# Reading a minibinder interface on a Roadblock/LAMTOR2 domain

The target, from a Roadblock/LAMTOR2 domain-containing protein of Gammaproteobacteria: MTESFNQVFSDIESKLKHVKVLNLTTADGFPLFTQCIDGFDIETDKLSAVTSSLTALSKAAAKQLLTSQFESTCIETDKGLLYMIQTNYQDKQCILSMLSGDKPNLAQIRYFMNKLAKYIETATLSADK

The starting binder, 63 residues long: NGEDEREKAAFEALLRRHARRLERTGDDEWIRGFVEWNVRQFYGLFGDVTDEEVRAVADRVLA

Structure prediction before any mutation:
């Protein structure tokens, strides 16, 4: 069964009050799906490049500094939070990322993003509304 | 070592793909800043990196 990415975004937005952007991008930076709140302007090409490069950097850092496998990255600012987690979509390595507004609940974000990443591994998604 | 150089080369290839896709934004200053910052951070994981080295790699990526 096919689920629209817009519906995926709506579901997570209903559970996390400050979600601005949800994005799924291949590990090599090809943008697959992006959904934003109404009125939020995001440059999708820049988002995909940034999340892909930060994930590659985070993987290298985990290997070099911890001799370990990368799982997720969180960037916290006084204006919001960027959360990135590795997943797979249709057998391709992908990065699921979320841009949240200020005062995010990191524990909730981690919980729901982990669940969503697992769901995506077996999902069929569409860009339809 | 040889593994480190392969990782740097793979990362450079990734940045080149991003730079090509980002060309349609027309924001050349942003693209260079993005490439240079990423080169510095990634190469820094393997040892000291100079400003000259960062610029040389970025020039190669953006060529």
């Amino acid at each position: 069964m096919t689920e629209s990415f817009n519906q995926v975004f709506s579901d997570i937005e209903s559970k996390l009050k400050h979600v601005k952007v949800l994005n799924l991008t291949t590990a090599d930076g090809f943008p697959l799906f992006t959904q934003c709140i109404d009125g939020f302007d995001i440059e999708t090409d820049k988002l995909s490049a940034v999340t892909s490069s930060l994930t590659a950097l985070s993987k290298a850092a985990a290997k070099q500094l911890l001799t370990s496998q990368f799982e997720s990255t969180c960037i916290e600012t006084d204006k919001g939070l960027l959360y990135m987690i590795q997943t797979n979509y249709q057998d391709k390595q992908c990065i699921l990322s979320m841009l949240s507004g200020d005062k995010p609940n990191l524990a909730q974000i981690r919980y729901f993003m982990n669940k969503l990443a697992k769901y995506i591994e077996t999902a069929t998604l569409s860009a339809d509304k | 070592n040889g593994e480190d150089e392969r990782e740097k080369a793979a990362f450079e290839a990734l940045l080149r793909r991003h730079a090509r896709r980002l060309e349609r934004t027309g924001d050349d200053e942003w693209i260079r800043g993005f490439v240079e910052w990423n080169v510095r951070q990634f190469y820094g994981l393997f040892g000291d990196v100079t400003d000259e080295e960062v610029r040389a790699v970025a020039d190669r990526v953006l060529a």

The site is a helical face of the target, running from D45 and K46, past the small A49, V50, S52 and S53 and the larger L54 and L57, to K63 and Q64. Beside it lies a target loop carrying D28, G29 and F30. The binder covers this surface with its first two helices and the loop between them.

All structures and effects on binding here are computed by a prediction model, not measured in a laboratory. Each variant is built on, and compared with, the best design so far, called the reference. Swaps are always in the binder, and residues of the target are marked as such from here on.

## The middle of the helical face

Where D27S+F34L is made, predicted affinity falls sharply. The model cannot place this variant reliably, so only the old contacts can guide us. D27 forms a salt bridge with target K46, and F34 covers target A49, V50 and S53. Serine lacks the charge and leucine the broad ring, and either loss could matter.

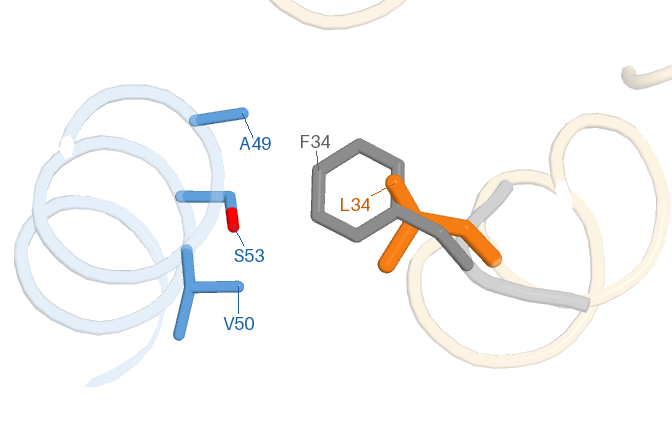
F34L beside target A49, V50 and S53, with the old side chain gray, the new one orange and target residues blue. Here and below, any dashes link polar atoms that lie close in one sampled model; the text counts only contacts that most of the models share.

Next comes R17Q+W37L, expected to bind far more loosely than the reference. Its position on the target is also uncertain. R17 only grazes target D28, whereas W37 lies against target L54 and L57. The lost hydrophobic cover is the likelier cause, though the swaps are not tested apart.

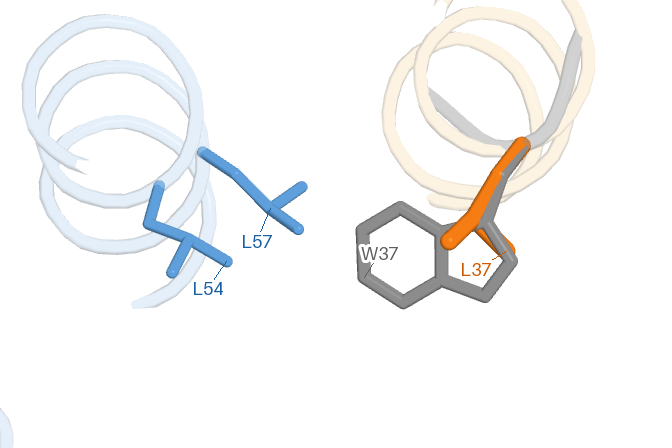
W37L beside target L54 and L57.

The L22Q+R24M+F34W+F42V variant is predicted to bind much worse. No dependable complex emerges. The swaps put a polar group where L22 meets target D45, K46 and A49, remove R24's salt bridge to target D45, enlarge the central ring, and shrink the side chain facing target L57 and A60.

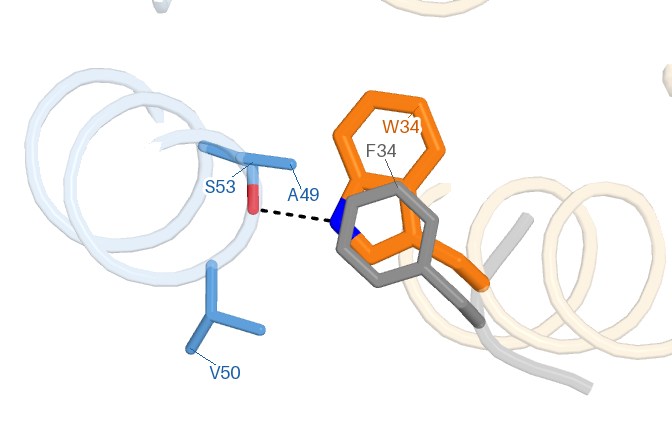
F34W beside target A49, V50 and S53.

## The first helix and the target loop

With E7W+L14S+H18T+Q41Y, computed affinity drops steeply. The model finds no convincing placement. In the reference, E7 pairs with target K63, L14 rests on target D28, and Q41 on target L57. H18 touches target G29 and A49 and hydrogen-bonds to target S52. Serine and threonine may be too short to reach their partners, and tryptophan cannot replace a charge.

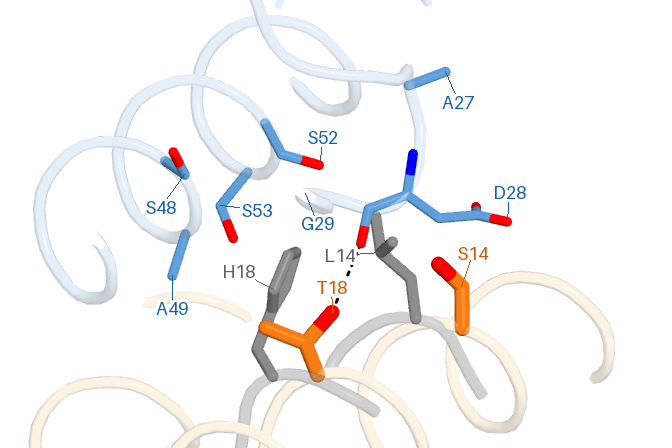
H18T and L14S near target D28, G29, A49 and S52.

Evaluating L14H+H18F+R21Y+R24Y gives a much looser binder in the prediction. Again there is no trustworthy complex. R21 normally lies on target F30 and hydrogen-bonds to the backbone of target D28 and G29, while R24 pairs with target D45. Rigid rings may fit poorly where flexible, positive side chains serve an acidic surface.

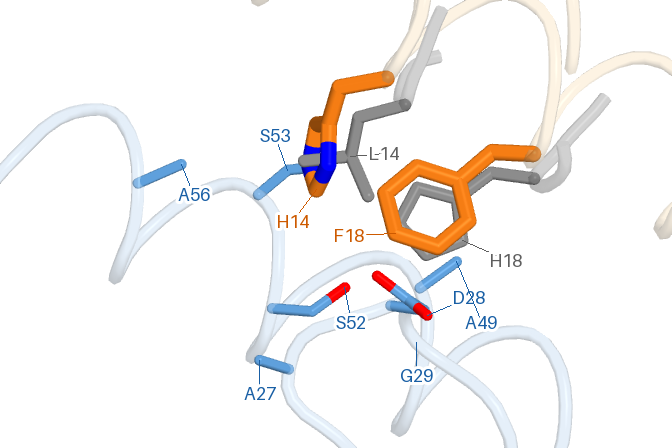
H18F and L14H near target D28, G29, A49 and S52.

## The two ends of the site

The F11Y+R21L+F42W+L45W variant is modelled to bind worse. Y11 gives up F11's contact with target A56 and just brushes target A60. L21 stays against the target loop but cannot donate arginine's hydrogen bonds. W42 adds target A56, and W45 shifts from target L57 and A60 toward Q64 and L65, hydrogen-bonding to Q64.

Elsewhere, R17 gains a salt bridge to target D28, H18 trades target G29 and A49 for S53, and W37 leaves target L54. The larger side chains appear to gain contacts at the cost of unsettling the center.

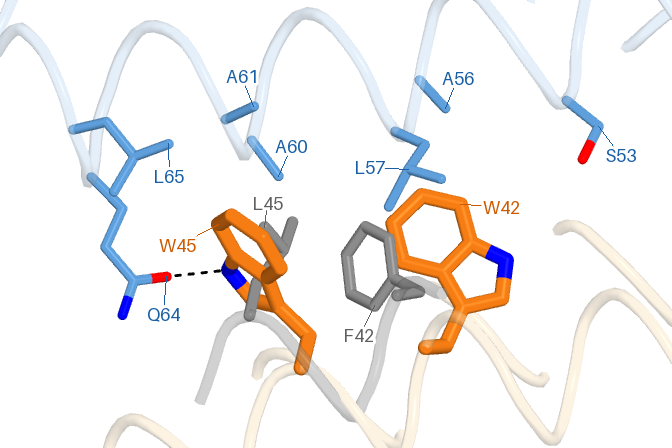
L45W and F42W near target A56, L57, A60, A61, Q64 and L65.

Where R24Y+L45M is made, predicted affinity declines. M45 keeps leucine's partners, target L57, A60 and A61, but Y24 offers target D45 only a hydrogen bond in place of a salt bridge. The missing charge is a plausible cause. However, F46 also loses target Q64 and F11 gains target L57, so the far end changes too.

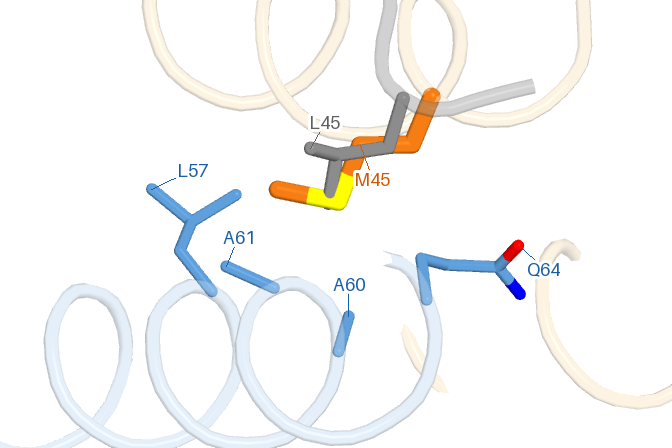
L45M beside target L57, A60, A61 and Q64.

## Around the binder's first turn

The next variant, L14Y+L15S+L22V+Q41N, is expected to bind far more loosely. It has no reliable placement. L15 hardly meets target S53, but serine there could weaken the binder's own core. Valine and asparagine shorten side chains that reach target A49 and L57, respectively, while tyrosine adds bulk beside target D28.

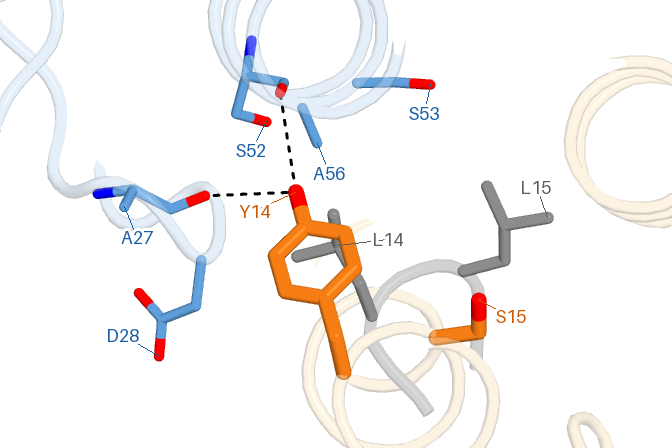
L14Y and L15S near target D28, S52 and S53.

The L22N+W30S variant is predicted to bind much worse. The model cannot settle on a complex. L22 and W30 both lie against target K46, with L22 also covering target A49 and W30 target V50. Lysine's long hydrocarbon stem makes a good surface for nonpolar neighbors, and two smaller polar residues probably leave it uncovered.

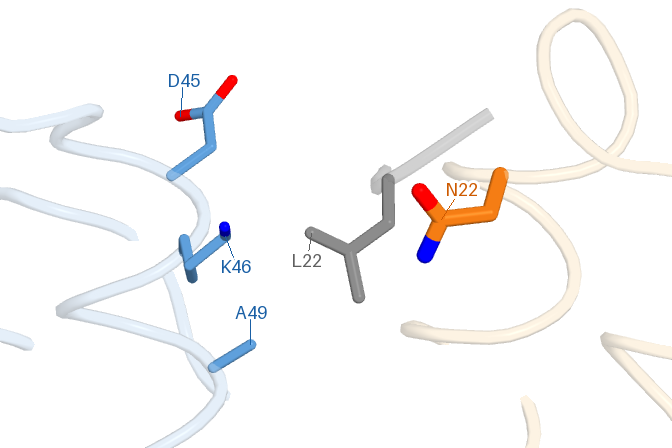
L22N beside target D45, K46 and A49.

## The target's serines and their neighbors

With H18Y+W37I, computed affinity goes down. Y18 keeps histidine's contacts, including the hydrogen bond to target S52, and adds one to the backbone of target S53. R17 and T25 also pick up target D28 and K46, respectively. But I37 has no lasting contact with the target, which suggests that uncovering target L54 and L57 outweighs these gains.

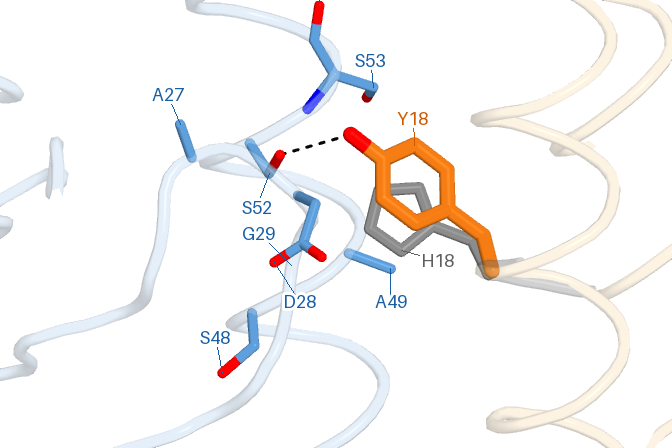
H18Y near target G29, A49, S52 and S53.

Testing E7R+R17F+L22K+Q41D yields a far looser binder in the model. Its placement is unreliable, but the old contacts suggest trouble with charge. R7 would face target K63, and K22 would sit beside target K46, albeit with target D45 nearby. D41 would bring a charge to the nonpolar target L57.

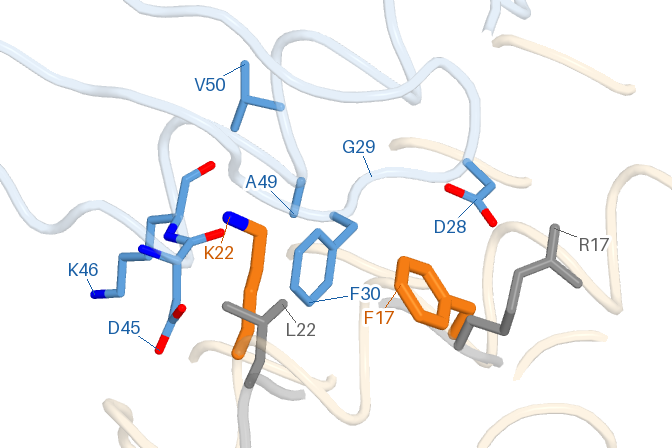
L22K and R17F, with the variant laid onto the reference's pose, near target D28, D45, K46 and A49.

The K8I+H18L variant is predicted to bind better. It becomes the reference, and both swaps carry forward. L18 gives up target G29 and the hydrogen bond to target S52, and instead nestles against target A49, S52 and S53. R21 now meets target G29 and E7 lies against target K63, while L45 loses target L57.

Leucine may fit these small residues well without burying histidine's polar nitrogens. Position 8 makes no steady contact before or after, but it could act through the binder's fold, so H18L cannot take sole credit.

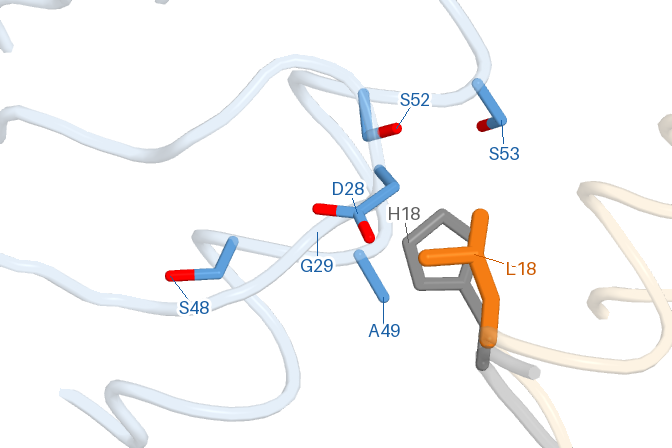
H18L near target G29, A49, S52 and S53.

Where L22P+W30M is made, predicted affinity falls a long way. No credible complex is found. Proline lacks the backbone NH that a helix needs and may distort the end of the first helix. Methionine is nonpolar, but offers target K46 and V50 less surface than tryptophan.

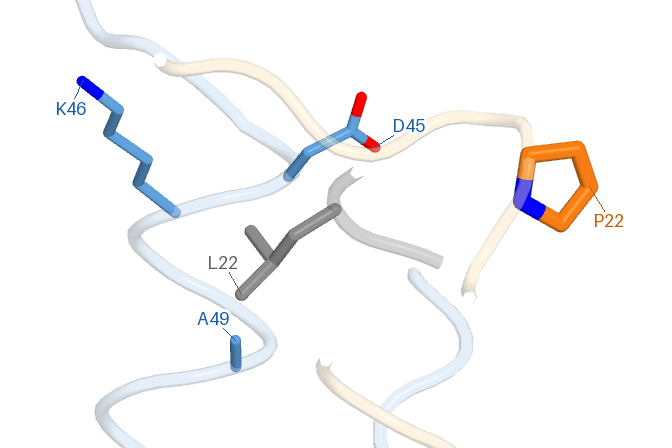
L22P, with the variant laid onto the reference's pose, beside target D45, K46 and A49.

## Along the second helix and back

Next is G33E+F42N+F46Y+A56R, expected to bind more tightly than the reference. It takes over as the reference, with all four swaps. N42 keeps target L57 but loses target A60, and Y46 rests on target Q64 as phenylalanine did. The binder's E33 and R56 make no steady target contact.

The contacts do not explain the gain. Replacing glycine may steady the second helix, since glutamate is the better helix former, but no variant isolates this.

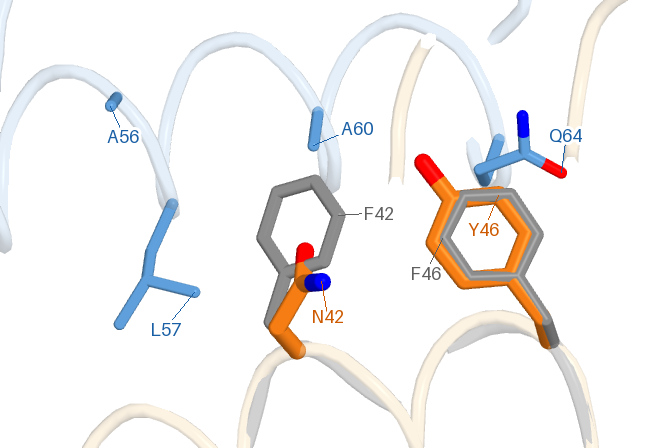
F42N and F46Y near target L57, A60 and Q64.

The G2E+D4E+N38S+Y46F variant is modelled to bind much worse. Position 2 still has no steady contact, and E4 skims target Q64 as D4 did. S38 preserves the hydrogen bond to target S53, but F46 now only grazes target Q64.

Although L45 regains target L57, F11 loses it, L18 loses target S53, and R21 loses target G29. The shorter serine or the missing tyrosine hydroxyl may alter how the binder sits, but these modest shifts do not fully explain so large a drop.

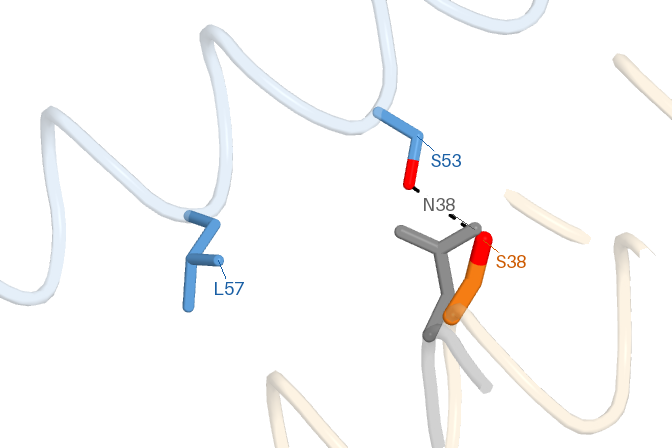
N38S beside target S53 and L57.

With E7T+R17M+R24M+F34V, computed affinity plunges. The model cannot dock this variant convincingly. The salt bridges to target K63 and D45 are no longer possible, and valine is probably too short to span target A49, V50 and S53.

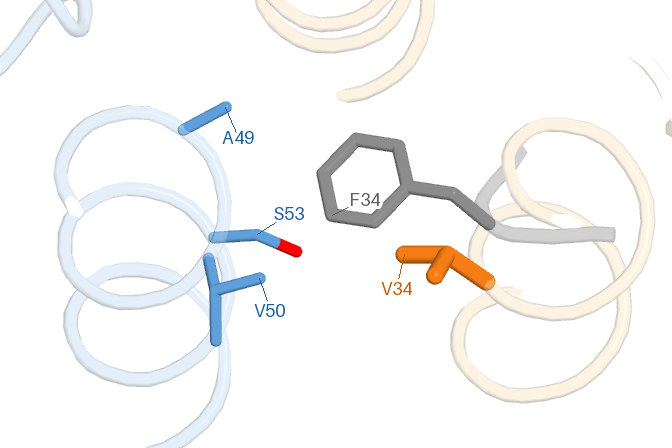
F34V beside target A49, V50 and S53.

Evaluating F11L+L22K gives a predicted binder far looser than the reference. Its placement is also uncertain. F11 covers target A56 and L57, which leucine may not bridge. Lysine at 22 again brings a positive charge to a nonpolar contact next to target K46.

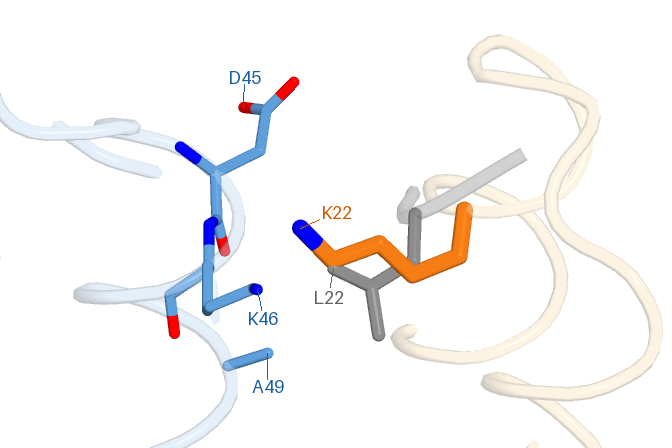
L22K beside target D45, K46 and A49.

## What this target asks of a binder

The best design carries K8I+H18L+G33E+F42N+F46Y+A56R and is predicted to bind far better than the start, with a confidently modelled interface.

Its sequence: NGEDEREIAAFEALLRRLARRLERTGDDEWIREFVEWNVRQNYGLYGDVTDEEVRRVADRVLA

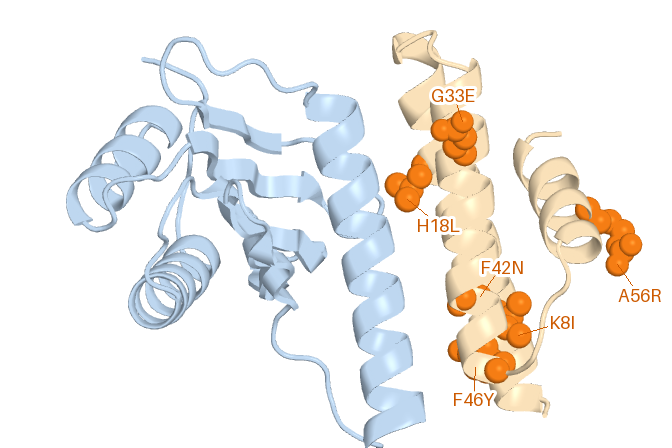
The whole final complex, with the target pale blue, the binder pale orange, and side chains that differ from the start as orange spheres.

The predictions favor a nonpolar center on the binder: leucines at 18 and 22 around target A49, W30 over target K46 and V50, F34 over target V50 and S53, and W37 over target L54 and L57. F11 and L45 extend this cover toward target A56 and A61. Every variant that changes 22, 30, 34 or 37 is predicted to bind worse, though each carries other swaps too.

Around that center, the models favor matched charges: E3 and E7 for target K63, R21 for target D28 and its loop backbone, R24 for target D45, and D27 for target K46. N38 hydrogen-bonds to target S53, Y46 rests on target Q64, and position 42 can do without a ring.

The predictions argue against shrinking the central aromatic residues, putting polar residues or proline at 22, and removing or reversing the edge charges. They also caution against adding bulk simply to gain contacts, since a larger side chain can reach more of the target in a variant that is still expected to bind worse.